The target is an inhibitor I9 domain-containing protein from Cannabis sativa, possibly a single domain of it.

Target sequence: MAMADENSSSSSIHIIYTEQPPNNEEPKAYHIGILASVLGSEAAAKEALAYSYTNSASGFSAKLTPQQVALLSKDPRVLQVLPNRKMELHSGKNKAIGMLH

Starting nanobody, numbered sequentially along the chain: QVQLQESGGGLVQPGGSLRLSCAASGSISSIYAVGWYRQAPGKQREPVAISFSDGFTFYAEPVKGRFTISRDNAQNKVYLQMNSLKPEDTAVYYCWLLDRDDGSDSWGQGTQVTVSS

Backbone model:
Amino acid sequence: MAMADENSSSSSIHIIYTEQPPNNEEPKAYHIGILASVLGSEAAAKEALAYSYTNSASGFSAKLTPQQVALLSKDPRVLQVLPNRKMELHSGKNKAIGMLH
Amino acid sequence: QVQLQESGGGLVQPGGSLRLSCAASGSISSIYAVGWYRQAPGKQREPVAISFSDGFTFYAEPVKGRFTISRDNAQNKVYLQMNSLKPEDTAVYYCWLLDRDDGSDSWGQGTQVTVSS
């Protein structure tokens, strides 16, 4: 029996800052590799990757569950994991969320 | 609760080799990563070599080409083969395991490696 992937409601976009890719490795491929370690496959990583940035800092954004955030926060290739602050600002209005039936 | 026990540390001359071993026991459900950190006197603990369950291996730059991590999943052991040792490798080496299912990590007690004439 396949496990349902219906935990997307607990997932949210995070920003992940990483070490610079070693040995001139292609930055997007490096970011996909880190995400694949968390998600269990390269295919899942390619689907979850929202953005890969390479300007002055190496990093990416992806939709992650709290458990996946905990794994990345302890991954030695990862410098920092930050939540997307726009979603947290809306939660300050004390609105009821979820199934009020 | 995962317990980690290191062995294989000691005193060795520059250029020498050591093989560290870490035995894992207890409630091990699913491994995200397992490997080795080290802490030299007056410095922060740093990653050395980490084996990820998807097959990816991390090595810190100062140890690339000299250290090799390997695993024996049947016996829940991880090894660090350290060749061409330098005085800069002197540190306490810690085994580290990160559980995939709950995101918790575990640390061994550490084993001293001293590289000195």

All the structures and binding outcomes described here come from computation, and none has been measured.

The first step, Y32R in the nanobody's CDR1, is predicted to be strongly deleterious. The original tyrosine lies against the target's helical residues S37, V38 and L71 and forms a hydrogen bond with target D75. With arginine, the complex has no reliable modelled arrangement. Arginine could in principle pair with the aspartate, but a flexible, charged chain is probably a poor replacement for a ring resting on valine and leucine.

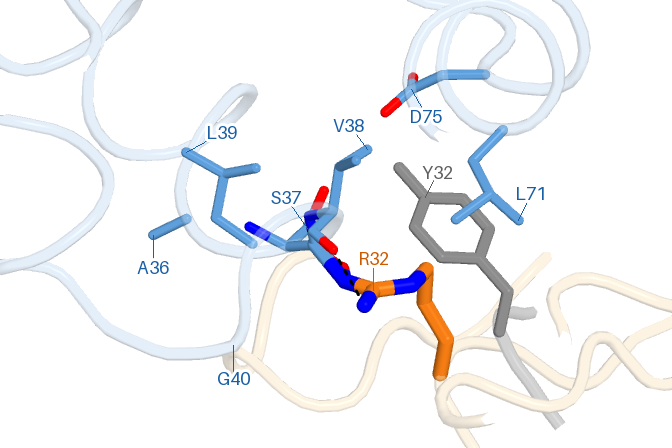
Y32R near target S37, V38, L71 and D75, with the old side chain in gray, the new one in orange and target residues in blue. These views use one predicted model apiece and draw its polar contacts as dashes; the text goes by what most predictions agree on, which may be fewer bonds.

I50H, in CDR2, is computed to be unfavorable relative to the starting design, which remains the incumbent. Histidine rests on the target's loop residue P76, as isoleucine does, but its surroundings shift. Binder W96 gains contact with P76 while binder P47 loses it, binder F56 trades target R77 for G33, and binder R100 loses its backbone hydrogen bond to target Q67. A flat, polar ring may fit the proline less well than an aliphatic side chain does.

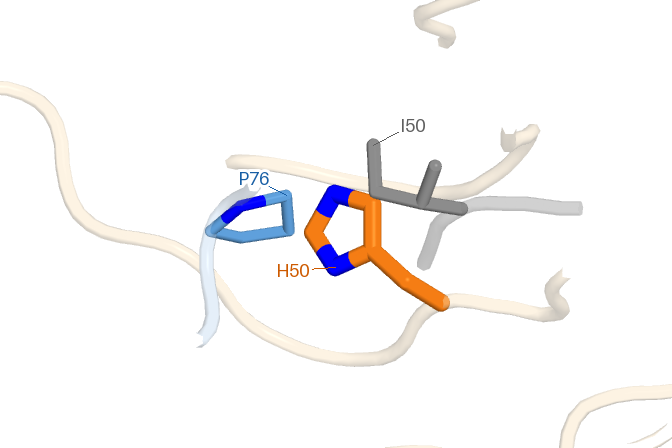
I50H beside target P76.

The next step combines I50T in CDR2 with L98K and D101S in CDR3, and is predicted to bind much more weakly. In the incumbent, I50 meets target P76, L98 sits on target L71 and K74, and D101 only grazes target Q67. The variant cannot be placed with any certainty. Putting a positive charge beside K74 is a plausible cause, but the three substitutions cannot be judged separately here.

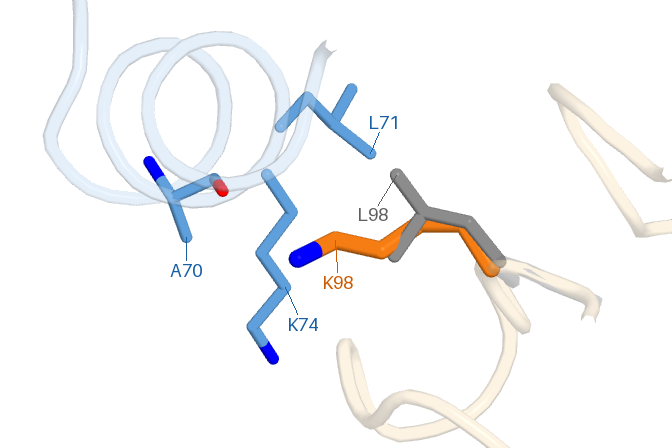
L98K near target A70, L71 and K74, with the variant overlaid on the incumbent's pose.

F52E, in CDR2, is expected to hurt badly. The phenylalanine covers the target's D75, P76 and R77, and with glutamate no dependable binding mode emerges. Although R77 offers a possible charge partner, the substitution removes a broad nonpolar face from this loop and brings an acid close to D75. Both effects probably count against it.

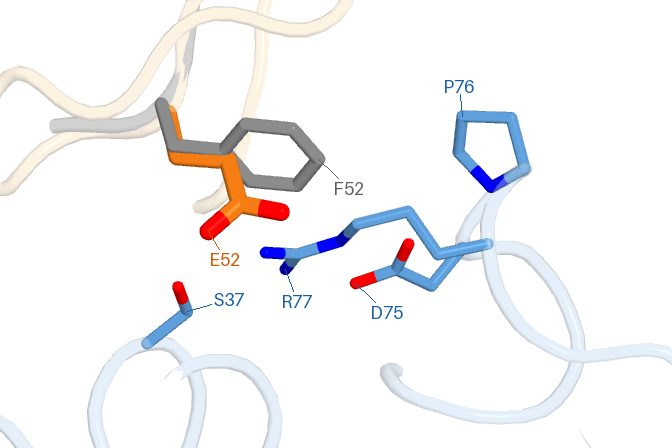
F52E near target D75, P76 and R77, superimposed on the incumbent's pose.

Back in CDR1, Y32V is computed to be highly unfavorable. Valine keeps hydrophobic character at the site where tyrosine meets target S37, V38 and L71, but it is much shorter and has no way to hydrogen-bond to D75. The model finds no convincing complex, which suggests that a small nonpolar group is insufficient here.

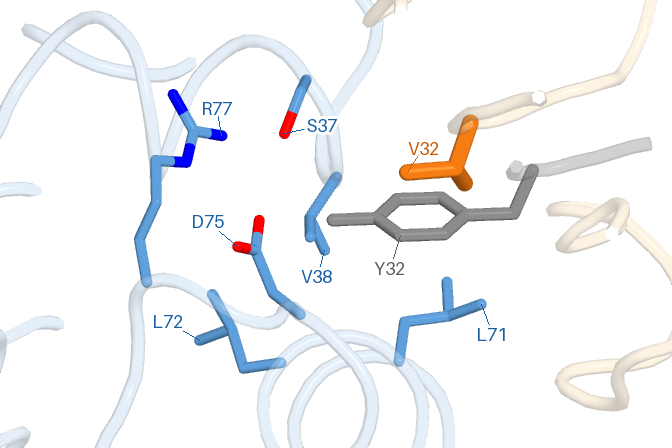
Y32V with target S37, V38, L71 and D75.

With L98E in CDR3, the nanobody is predicted to bind far more weakly. Leucine lies against the target's L71 and K74, whereas the glutamate variant has no well-defined position on the target. The nearby lysine might seem to invite an acid, but binder D105 already pairs with it. Position 98 more likely needs a nonpolar surface to match L71 and the hydrocarbon stem of K74.

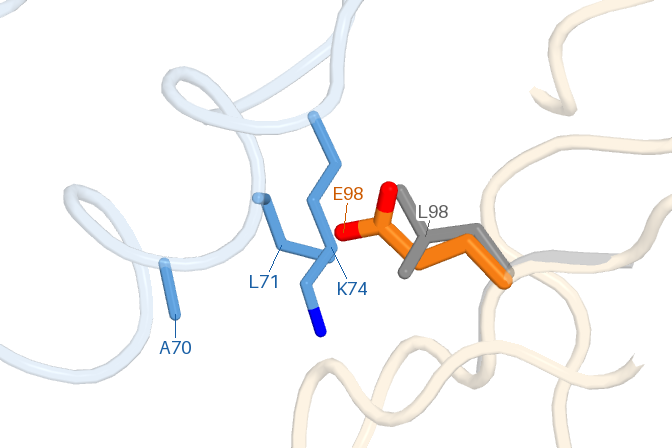
L98E near target A70, L71 and K74, laid over the incumbent's pose.

G103F, also in CDR3, is predicted to be markedly deleterious. Glycine contributes a backbone hydrogen bond to target K74. Phenylalanine keeps that bond and adds packing against Q67, A70 and L71 on the same target helix, while binder R100 loses its backbone bond to Q67. The added contacts do not account for so poor a result, though the large ring may be forcing the loop into a less comfortable position.

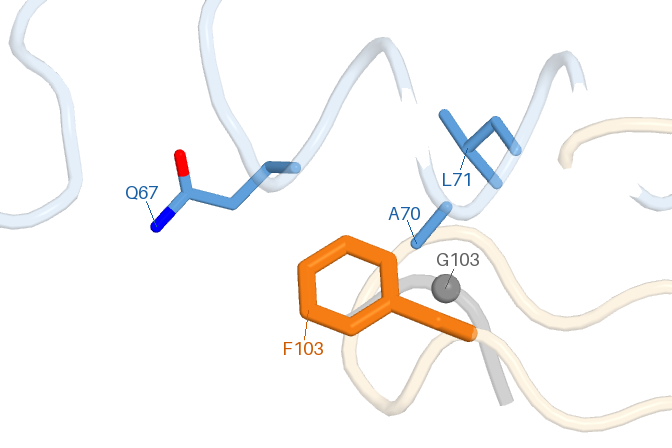
G103F against target Q67, A70 and L71.

Lengthening a CDR3 acid through D105E is expected to hurt. Aspartate both touches target K74 and forms a salt bridge with it, while glutamate retains only the touch. Elsewhere, binder D54 loses its hydrogen bond to the backbone of target S37, and binder F56 picks up target Y30. The charge is unchanged, so the likely lesson is geometric: one extra methylene carries the carboxylate out of position.

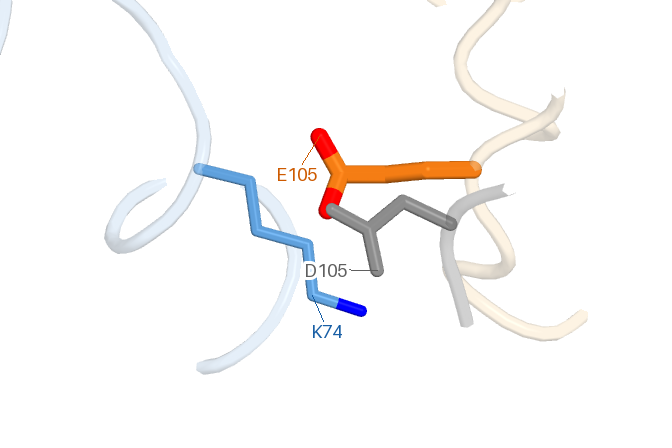
D105E beside target K74.

L98W is computed to be very unfavorable. It keeps a hydrophobic residue facing the target's L71 and K74, yet the model can no longer settle on a complex. The indole is probably too large for the space that leucine fills. Taken with the glutamate result, this suggests that both size and polarity are constrained at position 98.

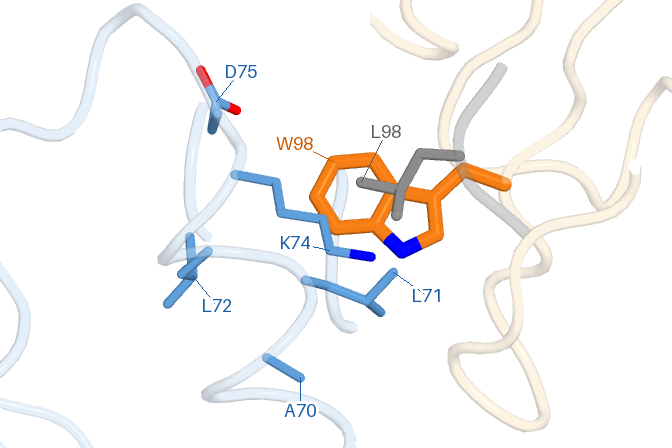
L98W with target A70, L71 and K74.

The conservative substitution Y32F is predicted to be severely deleterious. Phenylalanine retains the ring that lies on target S37, V38 and L71 and lacks only the hydroxyl, but that is enough to leave the binding mode uncertain. This is good evidence that the hydrogen bond to target D75 matters, perhaps because the carboxylate needs a partner once the nanobody covers it.

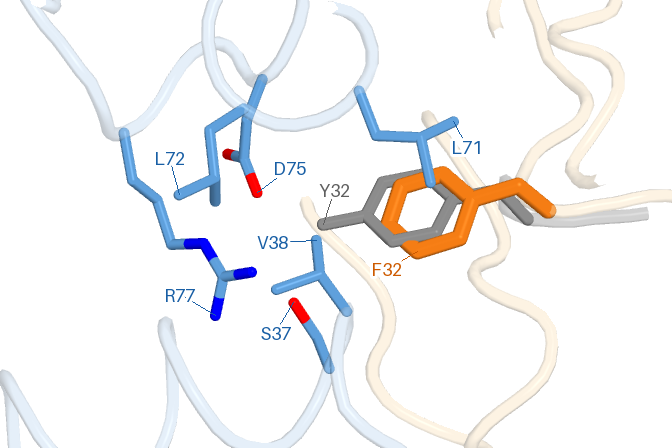
Y32F with target S37, V38, L71 and D75.

Y32L is likewise predicted to bind much more weakly, and it yields no trustworthy complex. Leucine reaches farther than valine and should be chemically suited to the target's V38 and L71. It supplies neither the flat ring nor a donor for D75, however, so extra hydrophobic bulk apparently cannot make up for them.

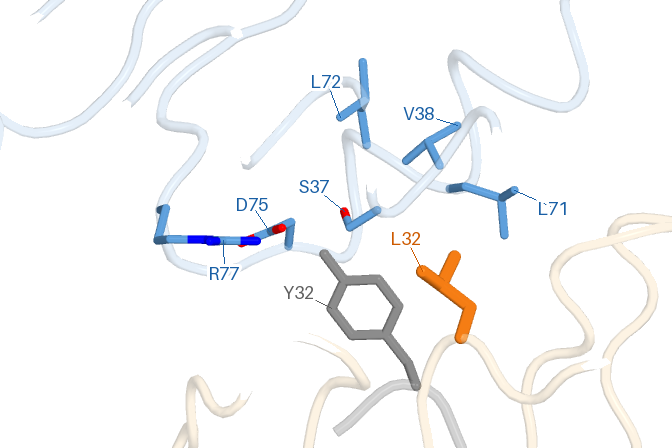
Y32L with target S37, V38, L71 and D75.

In CDR2, F56M is predicted to be roughly neutral, and the starting design stays the incumbent. Phenylalanine lies on target R77, while methionine contacts Y30 and G33 on a target helix instead. Binder D54 loses its bond to the backbone of target S37, and binder R100 loses its bonds to the V38 backbone and to Q67. The new packing may offset those losses, and the position appears fairly tolerant.

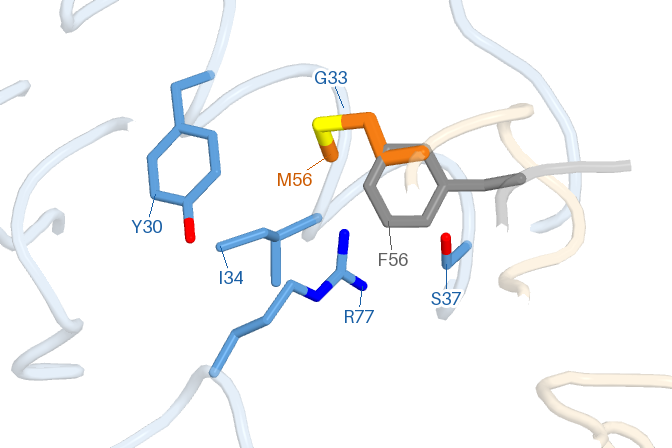
F56M with target Y30, G33 and R77.

At the same position, F56Y is computed to be favorable and becomes the new incumbent. Tyrosine lies against target R77 just as phenylalanine does, and no new contact appears to explain the gain. One possibility is that a hydroxyl suits the polar surroundings, which include target E25, while the ring preserves the packing on the arginine.

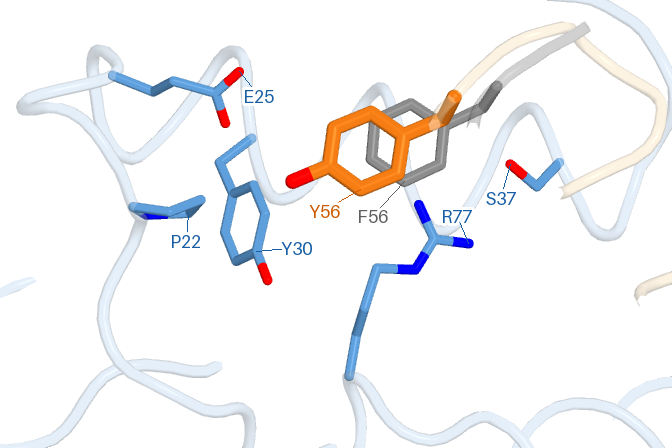
F56Y with target P22, E25, Y30 and R77.

Introducing W96E, L98D and D105W together into CDR3 of this Y56 design is expected to hurt greatly. In the incumbent, all three binder residues contact target K74, with L98 also on L71 and D105 supplying the salt bridge. The variant has no credible docked arrangement. Two new acids evidently do not compensate for dismantling this cluster, although the damage cannot be assigned to any one substitution.

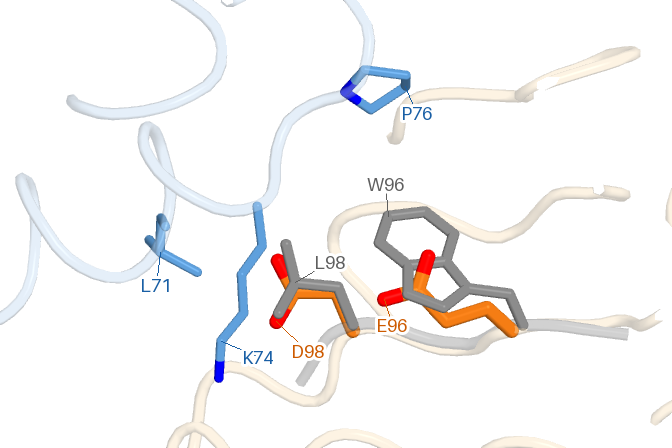
L98D and W96E near target L71, K74 and P76, with the variant overlaid on the incumbent's pose.

D105L on its own is predicted to be strongly deleterious. Leucine still touches target K74 but cannot form a salt bridge with it. Glutamate and leucine thus both keep the contact, lose the ion pair and fare worse than aspartate, which points to the ion pair as the valuable part. Leucine's larger penalty may reflect the loss of the negative charge altogether.

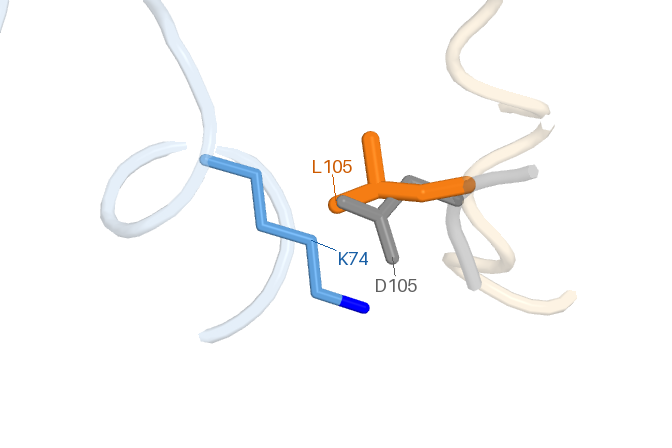
D105L beside target K74.

R100S, in CDR3, is predicted to bind more weakly than the incumbent. The arginine forms hydrogen bonds with the backbone of target S37 and V38, near the end of a helix, where exposed carbonyls suit a positively charged donor. Serine makes a bond from its own backbone to target Q67 but loses those two partners, presumably because it is too short to reach them.

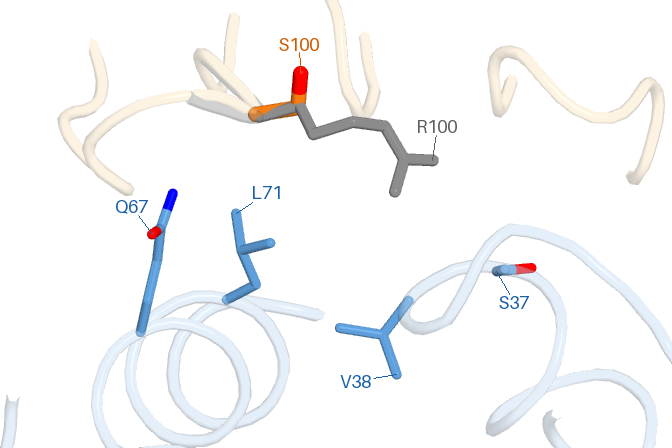
R100S with target S37, V38 and Q67.

Y32M is computed to be highly unfavorable. The incumbent's tyrosine contacts target S37, V38, L71 and D75 and hydrogen-bonds to the aspartate, whereas the methionine variant cannot be positioned reliably. Length and flexibility do not seem to help. None of arginine, valine, phenylalanine, leucine or methionine offers a rigid ring tipped with a hydrogen-bond donor, and that combination is probably what the site requires.

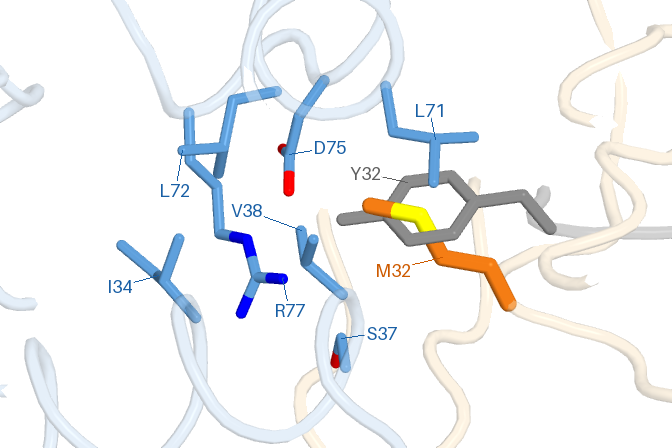
Y32M with target S37, V38, L71 and D75.

F58R, in CDR2, is predicted to be beneficial and joins Y56 in the new incumbent. By this stage the phenylalanine makes only glancing contact with the target's E19, P76 and R77. Arginine forms a salt bridge with E19 and lies against P76, and binder Y56 now gains a hydrogen bond to target E25. The gain probably comes from exchanging an underused ring for a long side chain that reaches an acidic loop.

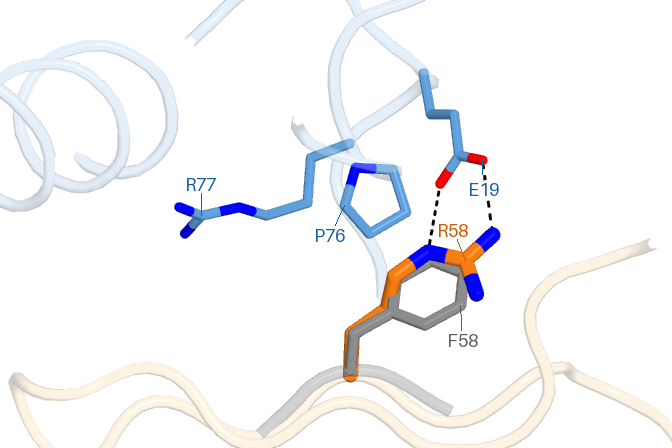
F58R with target E19, P76 and R77.

V34M in CDR1, combined with D99G and G103A in CDR3, is expected to help, and all three are carried forward. Binder position 34 has no persistent target contact as either residue, and position 99 only brushes target L71 before and after. A103 keeps the backbone hydrogen bond to target K74 and adds packing on A70 and L71. A methyl group may fit where the phenylalanine ring was excessive, but the other two substitutions could act through the nanobody's own conformation, so the credit cannot be divided.

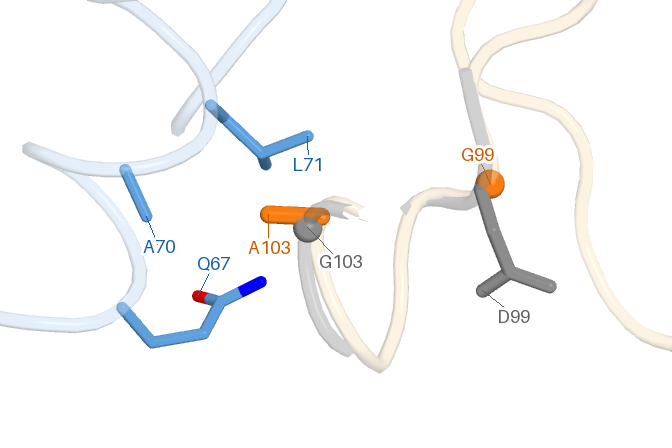
G103A and D99G near target Q67, A70 and L71.

The best design of the run therefore carries V34M, F56Y, F58R, D99G and G103A. It is predicted to bind much more tightly than the starting nanobody, and its interface is modelled with confidence.

Final nanobody sequence: QVQLQESGGGLVQPGGSLRLSCAASGSISSIYAMGWYRQAPGKQREPVAISFSDGYTRYAEPVKGRFTISRDNAQNKVYLQMNSLKPEDTAVYYCWLLGRDDASDSWGQGTQVTVSS

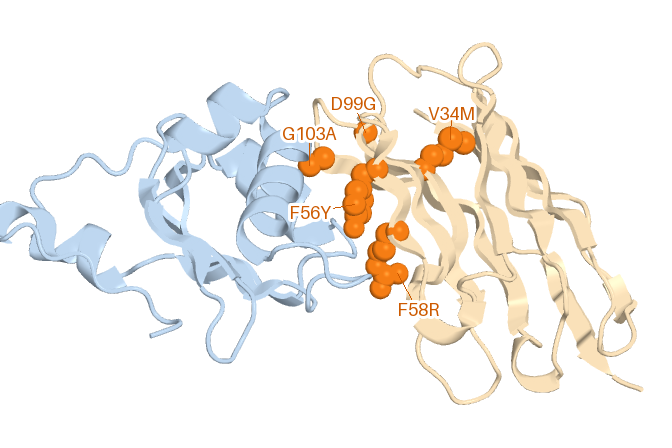
The final complex, with the target in pale blue, the binder in pale orange and the side chains that differ from the start as orange spheres.

The predictions favor a binder that spans the target's two helices, at S37 and V38 and from A70 to K74, and covers the D75 to R77 loop. Binder position 32 needs tyrosine, with its ring on the helices and its hydroxyl on D75. Around target K74, the preference is for a medium-sized aliphatic residue at 98, leucine, and a short acid at 105, aspartate. Position 103 should stay small, with its backbone free to bond to K74. Arginine at 100 suits the backbone of target S37 and V38.

Over the loop, the predictions favor nonpolar cover from binder I50 and F52. Binder P47 and W96 also contact target P76, and binder D54 bonds to target S37, though none of these three is varied alone. The gains traceable to single substitutions lie at the polar margin, with tyrosine at 56 near target E25 and R77, and arginine at 58 reaching E19. The changes to avoid are removing the hydroxyl or ring at 32, putting acids in place of the hydrophobic residues at 52 or 98, adding bulky aromatics at 98 or 103, and lengthening or neutralizing the acid at 105.